Scientist: The target is a canid prostate and testis expressed protein 1-like: MTEIIQCRMCHLQFPGEKCSRGRGFCIATENEVCMTGRIFKKDGTPWLTFMGCLEKCANVDKIKWSIYLVKFRCCRGYDLCNESL

The starting binder is a nanobody, numbered sequentially rather than by an antibody scheme: QVQLVESGGGLVQAGGSLTLSCVASGRSFSTYNMGWFRQAPGKEREFVAAIVWIGGIPNYADSVKGRFTISRDDAKNTVYLQMNSLKPEETAVYYCAAQPRSPIIGEPEWYSYWGQGTQVTVSS

Here is the predicted structure of the unmutated complex.
Amino acid sequence: MTEIIQCRMCHLQFPGEKCSRGRGFCIATENEVCMTGRIFKKDGTPWLTFMGCLEKCANVDKIKWSIYLVKFRCCRGYDLCNESL
Amino acid sequence: QVQLVESGGGLVQAGGSLTLSCVASGRSFSTYNMGWFRQAPGKEREFVAAIVWIGGIPNYADSVKGRFTISRDDAKNTVYLQMNSLKPEETAVYYCAAQPRSPIIGEPEWYSYWGQGTQVTVSS
Repeated sequence: MTEIIQCRMCHLQFPGEKCSRGRGFCIATENEVCMTGRIFKKDGTPWLTFMGCLEKCANVDKIKWSIYLVKFRCCRGYDLCNESL
Repeated sequence: QVQLVESGGGLVQAGGSLTLSCVASGRSFSTYNMGWFRQAPGKEREFVAAIVWIGGIPNYADSVKGRFTISRDDAKNTVYLQMNSLKPEETAVYYCAAQPRSPIIGEPEWYSYWGQGTQVTVSS
């Protein structure tokens, strides 16, 4: 039996602020999970957060995107699990 | 159905330049990371460049850094690869690829959609 869950969607959110773009929900299919991605400047300062549904997700820390570092967290245990990540 | 279609390949002399284009259809890719990979005969497909959906953050393989430039135009659902100072060893089929916001941007198995490829031949 395939279970479908809801995930928080936000395309762009600055630190300490409400979601600036793409606020909503997405439906994660059997092959998807909820995710939260956080982008940090090289000195560790938070820059941007994004959330959504993702098929190929892994929990990672400090993956380099050019001069930025990225942290991803993935979850599927309950609706909107990615809000607290 | 989602399609990625590359164009702009061809024959060029060493030191020359080419611009590759990749037009996506079937959905918007504005929240997707877009990448270019290449495959020479008898070799594995290798990472060339990727551009992250957020902020347009470009990432390059060390071998092309400073010579290649990746860019995107989300209104046209198109990604570009400007290739300057081309070398004979860069002869390969170049592939456009797309992945939704995945953290691993340099590995082909993390990409969900692929184009058919365009041949680039660099003659000495």

Where does it sit?

Colleague: Its CDR2 and CDR3 loops cover a largely hydrophobic set of target strands, including Leu48, Phe50, Leu54, Trp65 and Phe72. Every structure and binding change here is a computed prediction, not an observation.

Scientist: Take tyrosine in place of binder Ile54, which contacts target Leu12, Ile39 and Leu48, and isoleucine in place of Pro100, which contacts target Leu54. Gain, loss or wash?

Colleague: A large predicted loss, with no reliable pose. Tyrosine may crowd that patch, but either replacement could be responsible.

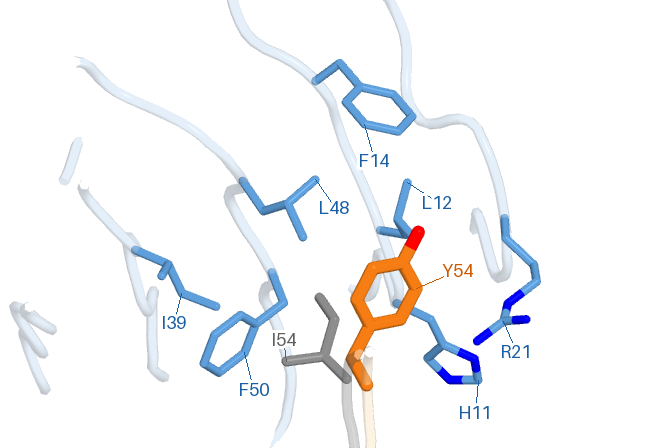
Tyrosine in place of Ile54 near target Leu12, Ile39 and Leu48, with the old side chain gray, the new orange and target residues blue. In every panel, a dashed line is a polar contact in that particular model; only those that persist from model to model count as bonds in the text.

Scientist: What would you anticipate from tyrosine in place of binder Ile104, which grazes target Ile63?

Colleague: A steep predicted decline, and no convincing complex. The ring may not fit the loop as it sits in this sequence.

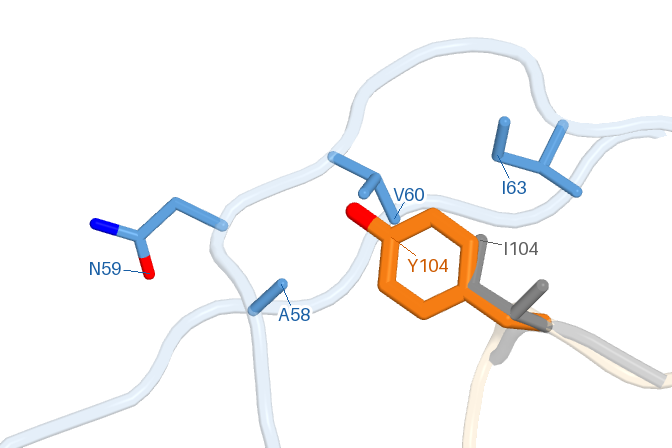
Tyrosine in place of Ile104, near target Val60 and Ile63.

Scientist: Next, valine in place of binder Gly55, which has no steady contact, and glutamine in place of Arg101, which lies against target Met35 and Phe50. What happens to the complex?

Colleague: It is predicted to strengthen, so this candidate becomes the parent sequence. Val55 reaches target Trp47 and Leu48, while Gln101 keeps only Met35. Covering more hydrophobic surface plausibly helps, though the two effects are inseparable.

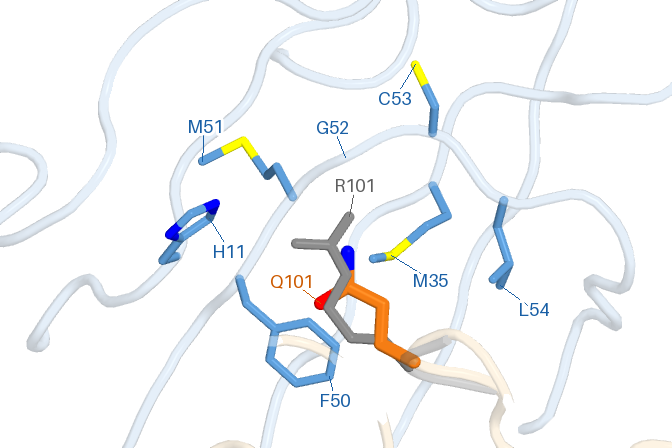
Glutamine in place of Arg101, near target Met35 and Phe50.

Scientist: Is harm likely from glutamate in place of binder Thr31 and proline in place of Ser102? Thr31 brushes target His11, and Ser102 brushes target Leu54, Lys56, Trp65 and Phe72.

Colleague: Yes, severe harm is predicted, and the pose becomes uncertain. Proline may overconstrain CDR3, or the charge may be unwelcome.

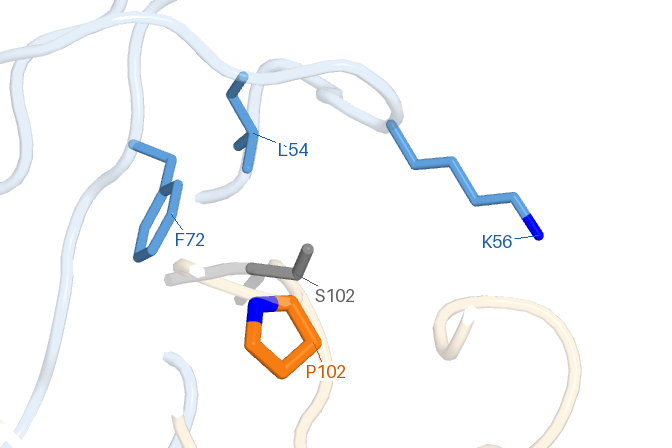
Proline in place of Ser102, near target Leu54, Lys56 and Phe72.

Scientist: Binder Pro103 touches target Phe72, and its backbone hydrogen-bonds to target Trp65. Would aspartate there be preferred?

Colleague: No, the parent sequence is predicted to bind far better, and the candidate has no dependable pose. Aspartate probably loosens the loop and puts charge among hydrophobic side chains.

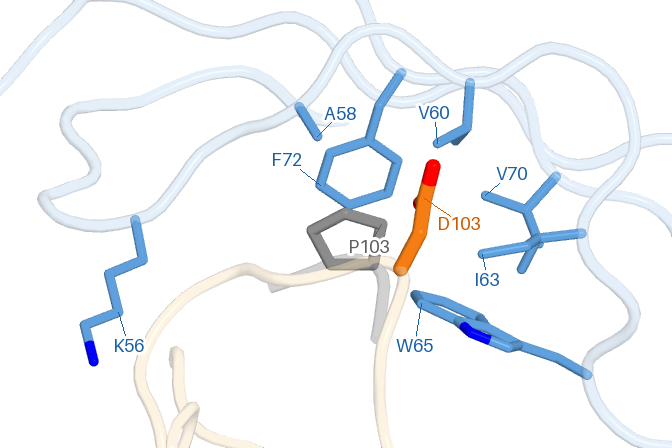
Aspartate in place of Pro103, near target Trp65 and Phe72.

Scientist: Try phenylalanine in place of binder Ile57, which contacts target Trp65 and Tyr68, plus arginine in place of Ser112, which has no steady partner. Gain, loss or wash?

Colleague: A predicted loss. Phe57 keeps target Tyr68 and adds Ile39 and Trp47, but leaves Trp65, and binder Val55 loses target Leu48. Arg112 forms a salt bridge with target Glu55, which perhaps cannot repay the disturbed packing.

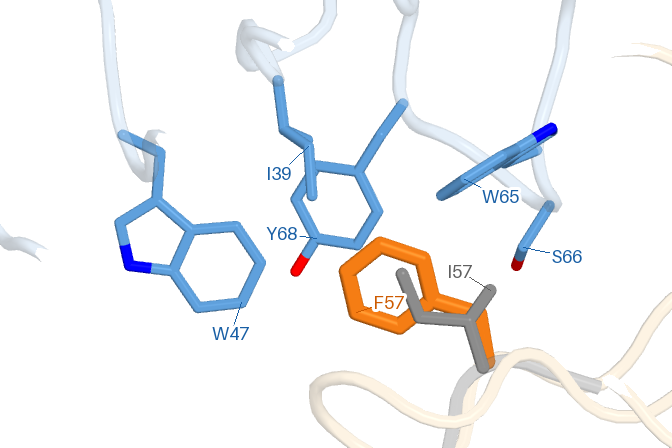
Phenylalanine in place of Ile57, near target Trp47, Trp65 and Tyr68.

Scientist: What do you expect from proline in place of binder Thr31, that light contact with target His11 in CDR1?

Colleague: A predicted decline. Pro31 sits more firmly on His11, but binder Trp53 loses target His11 and Phe50, and binder Ile54 loses target Ile39. Proline seems to unsettle neighboring CDR2.

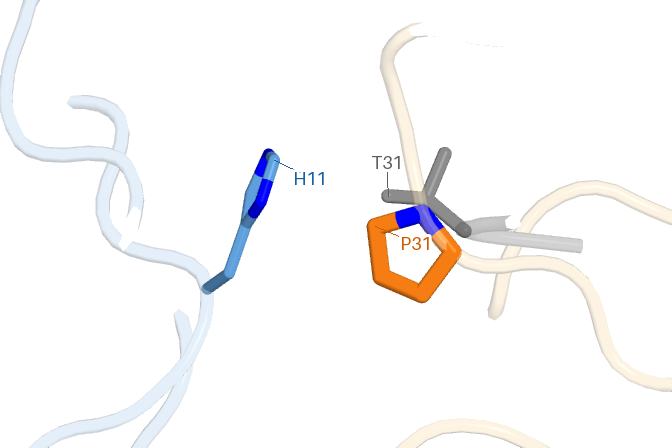
Proline in place of Thr31, beside target His11.

Scientist: Consider glutamine in place of binder Val55, which covers target Trp47 and Leu48, and isoleucine in place of the lightly engaged Ser102. How does the complex respond?

Colleague: It weakens sharply in the prediction, with no settled pose. A polar amide may suit that greasy patch poorly, and isoleucine's branching near the backbone may strain CDR3.

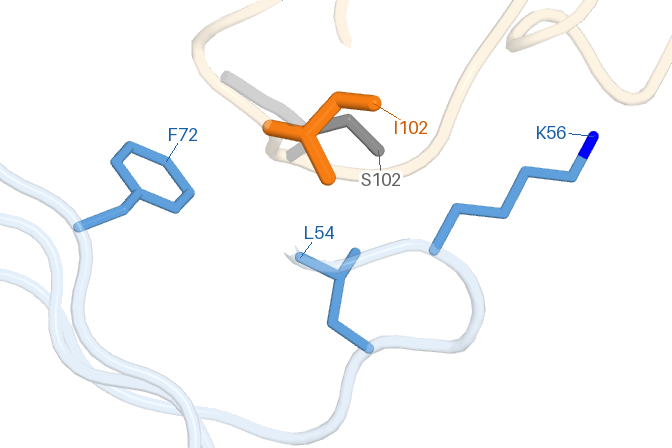
Isoleucine in place of Ser102, near target Leu54, Lys56 and Phe72.

Scientist: Would leucine in place of binder Pro100 and methionine in place of Pro103 hurt? Those prolines rest on target Leu54 and Phe72, respectively.

Colleague: Yes, the predicted damage is large. Met103 touches target Cys57, Ala58, Val60, Ile63 and Phe72, but the backbone hydrogen bond to Trp65 disappears. Leu100 only skims target Leu54, and binder Ile54, Asn59 and Gln101 also lose contacts. Loop shape may matter more than added reach.

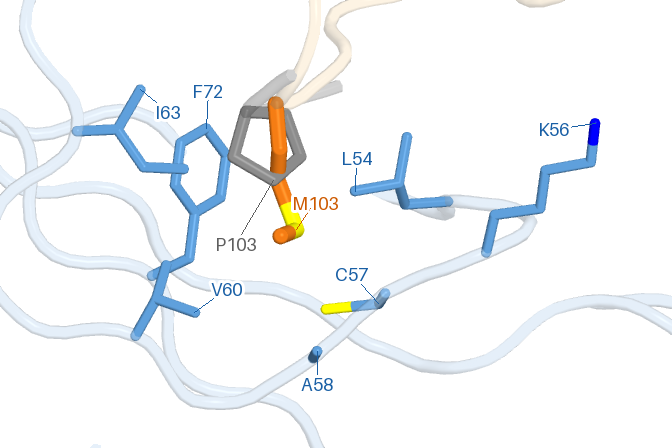
Methionine in place of Pro103, near target Val60, Ile63 and Phe72.

Scientist: Would aspartate in place of binder Thr31, beside target His11, and arginine in place of Ile105, against target Trp65, be preferred?

Colleague: No, predictions strongly favor the parent sequence, and give this candidate no clear placement. Losing isoleucine's nonpolar cover on Trp65 is a plausible cause, though aspartate may contribute.

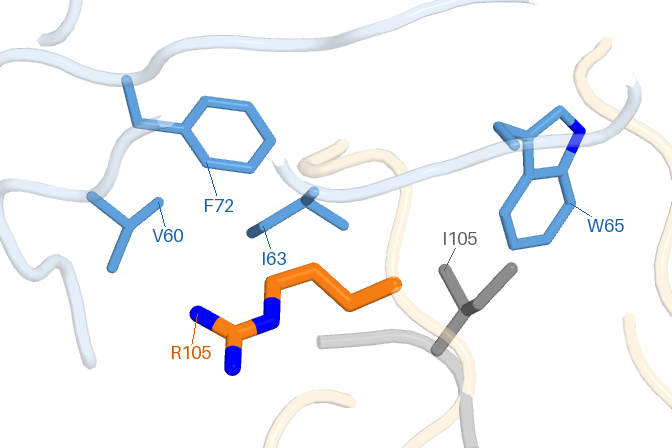
Arginine in place of Ile105, near target Ile63 and Trp65.

Scientist: Now glycine in place of binder Ser102, which skims target Leu54, Lys56, Trp65 and Phe72. Gain, loss or wash?

Colleague: A predicted gain, and it joins the parent sequence. Gly102 keeps those faint contacts except Lys56, and binder Trp110 picks up target Ala58. Serine's hydroxyl is apparently dispensable, and the loop may settle more easily without it.

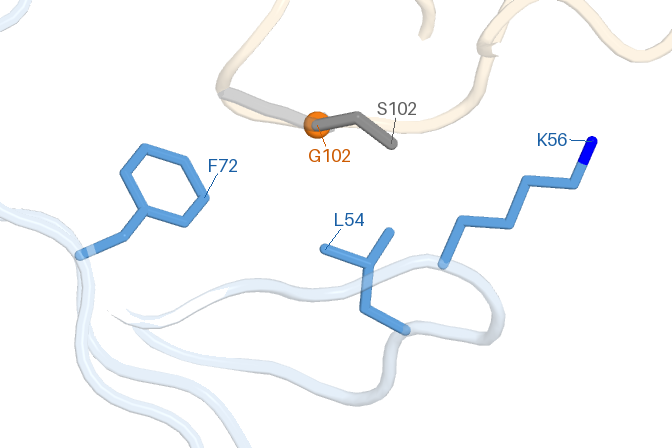
Glycine in place of Ser102, near target Leu54, Lys56 and Phe72.

Scientist: What would you anticipate from glutamine in place of binder Ile57 and arginine in place of Pro103? Both originals engage target Trp65.

Colleague: A major predicted decline, without a trustworthy pose. Both bring polar groups to hydrophobic surface, so either could be the cause.

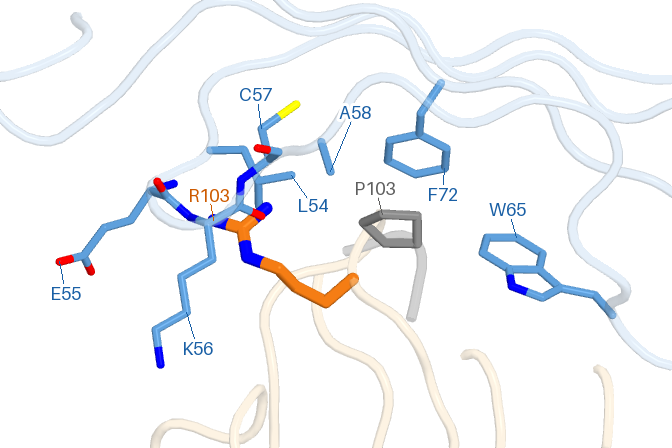
Arginine in place of Pro103, near target Lys56, Trp65 and Phe72.

Scientist: Take tyrosine in place of binder Pro100, which contacts target Leu54, and leucine in place of Gly102, which grazes it. What does that do to the complex?

Colleague: It strengthens in the prediction, and both are kept. Both new side chains press against target Leu54, and binder Pro103 gains target Val60. Enclosing that leucine may outweigh the losses, which include binder Glu109's backbone hydrogen bond to target Lys56.

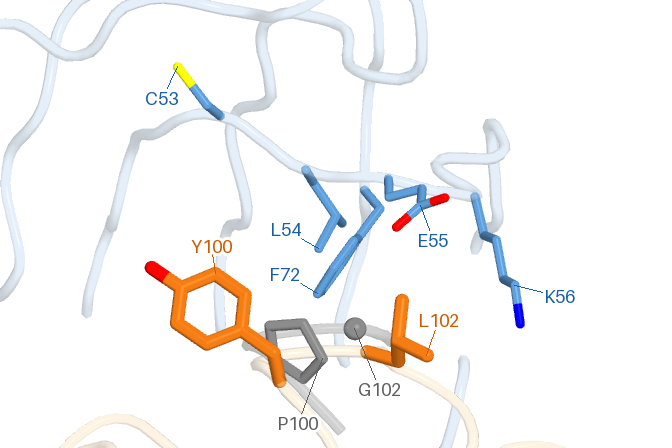
Tyrosine in place of Pro100 and leucine in place of Gly102, near target Leu54 and Lys56.

Scientist: Binder Ile54 now contacts target Leu12, Ile39, Leu48 and Phe50, while Ile104 has no steady partner. Is valine in place of Ile54, with tyrosine in place of Ile104, harmful?

Colleague: No, it is predicted to help, and both enter the parent sequence. Val54 keeps only target Phe50, but Tyr104 meets target Val60, and binder Ile57, Asn59 and Pro103 gain target Trp47, Ser66 and Ile63, respectively. Tyr104 fared badly on its own earlier, so the smaller valine or the intervening replacements may let it fit.

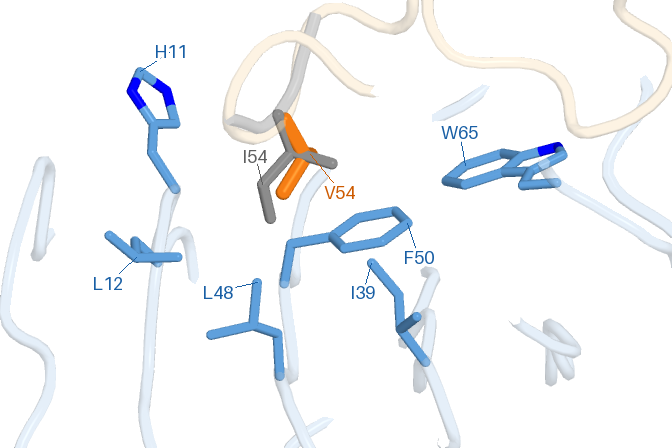
Valine in place of Ile54, near target Leu12, Ile39, Leu48 and Phe50.

Scientist: Would you prefer arginine in place of binder Ile57, which touches target Trp47, Trp65 and Tyr68, with valine in place of Leu102, against target Leu54?

Colleague: No, the parent sequence is far ahead in predicted binding, and the candidate's pose is unresolved. Arginine may fit the aromatic cluster poorly, and valine, like isoleucine, branches close to the backbone.

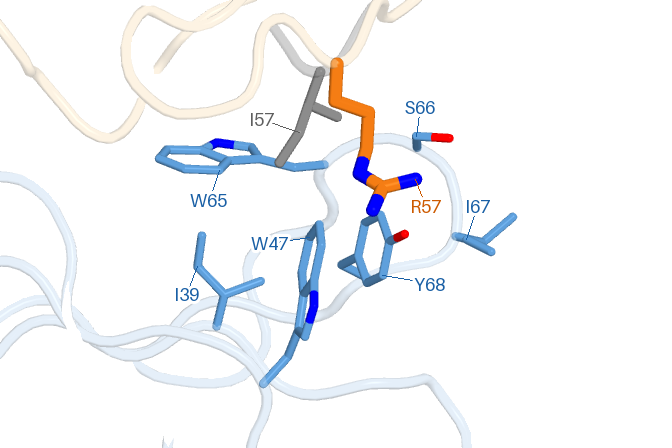
Arginine in place of Ile57, near target Trp47, Trp65 and Tyr68.

Scientist: Try threonine in place of that same Ile57, and isoleucine in place of binder Pro103, which engages target Ile63, Trp65 and Phe72. Gain, loss or wash?

Colleague: A heavy predicted loss, with no credible pose. Threonine offers less nonpolar surface, and isoleucine, though hydrophobic, probably cannot reproduce proline's backbone shape.

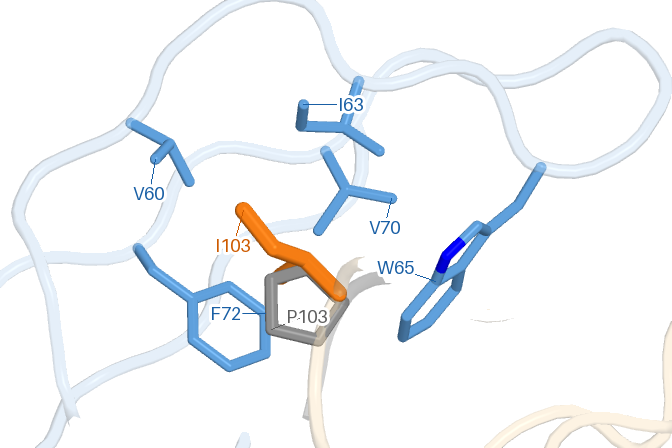
Isoleucine in place of Pro103, near target Ile63, Trp65 and Phe72.

Scientist: What would you expect from isoleucine in place of binder Val54, on target Phe50, and arginine in place of Gln101, which brushes target Met35, Leu54 and Phe72?

Colleague: A predicted decline. Ile54 regains target Leu12, Ile39 and Leu48, while Arg101 makes only glancing contacts. The contacts don't explain this result.

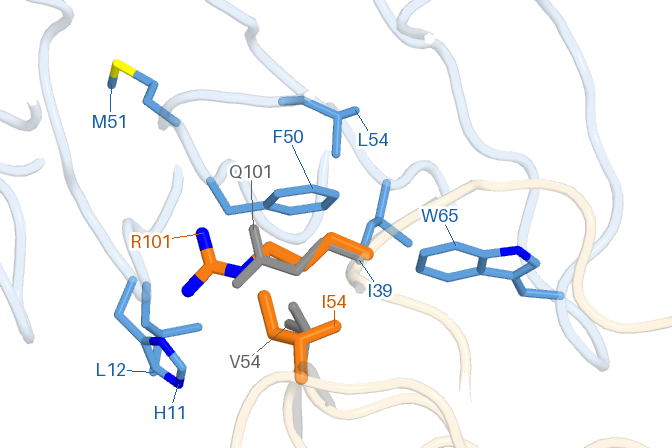
Isoleucine in place of Val54 and arginine in place of Gln101, near target Leu12, Phe50 and Leu54.

Scientist: Which design comes out best?

Colleague: The one with Val54, Val55, Tyr100, Gln101, Leu102 and Tyr104, which has a confident modelled interface and is predicted to bind far better than the start: QVQLVESGGGLVQAGGSLTLSCVASGRSFSTYNMGWFRQAPGKEREFVAAIVWVVGIPNYADSVKGRFTISRDDAKNTVYLQMNSLKPEETAVYYCAAQYQLPYIGEPEWYSYWGQGTQVTVSS

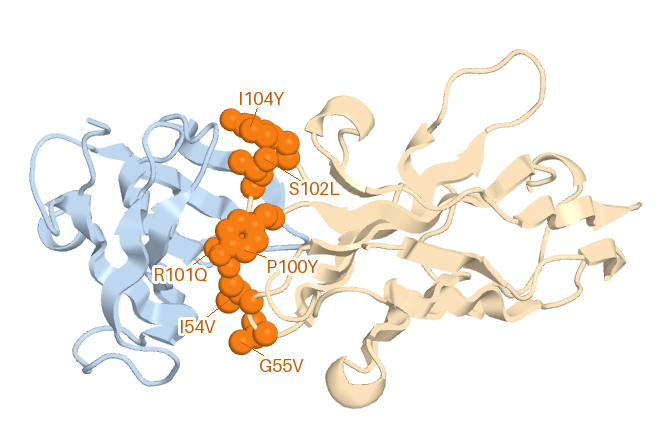
The final complex, with the target pale blue, the binder pale orange and the changed side chains as orange spheres.

Scientist: So what does this target want?

Colleague: The predictions favor well-fitted hydrophobic cover. In CDR2, that means Trp53 and Val54 on target Phe50, Val55 on target Trp47 and Leu48, Ile57 among the target's aromatics, and Asn59 hydrogen-bonding to the backbone of target Ser66. In CDR3, they favor Tyr100 and Leu102 around target Leu54, Ile105 on target Trp65, Pro103 with its backbone hydrogen bond to that tryptophan, and, in this setting, Tyr104 on target Val60.

They disfavor aspartate at binder position 103 and proline at 31. With less certainty, since those replacements come in pairs, they argue against any other change to Pro103, polar or charged residues at binder positions 55, 57 and 105, acids at 31, and proline, valine or isoleucine at 102. Extra contacts alone do not ensure better predicted binding.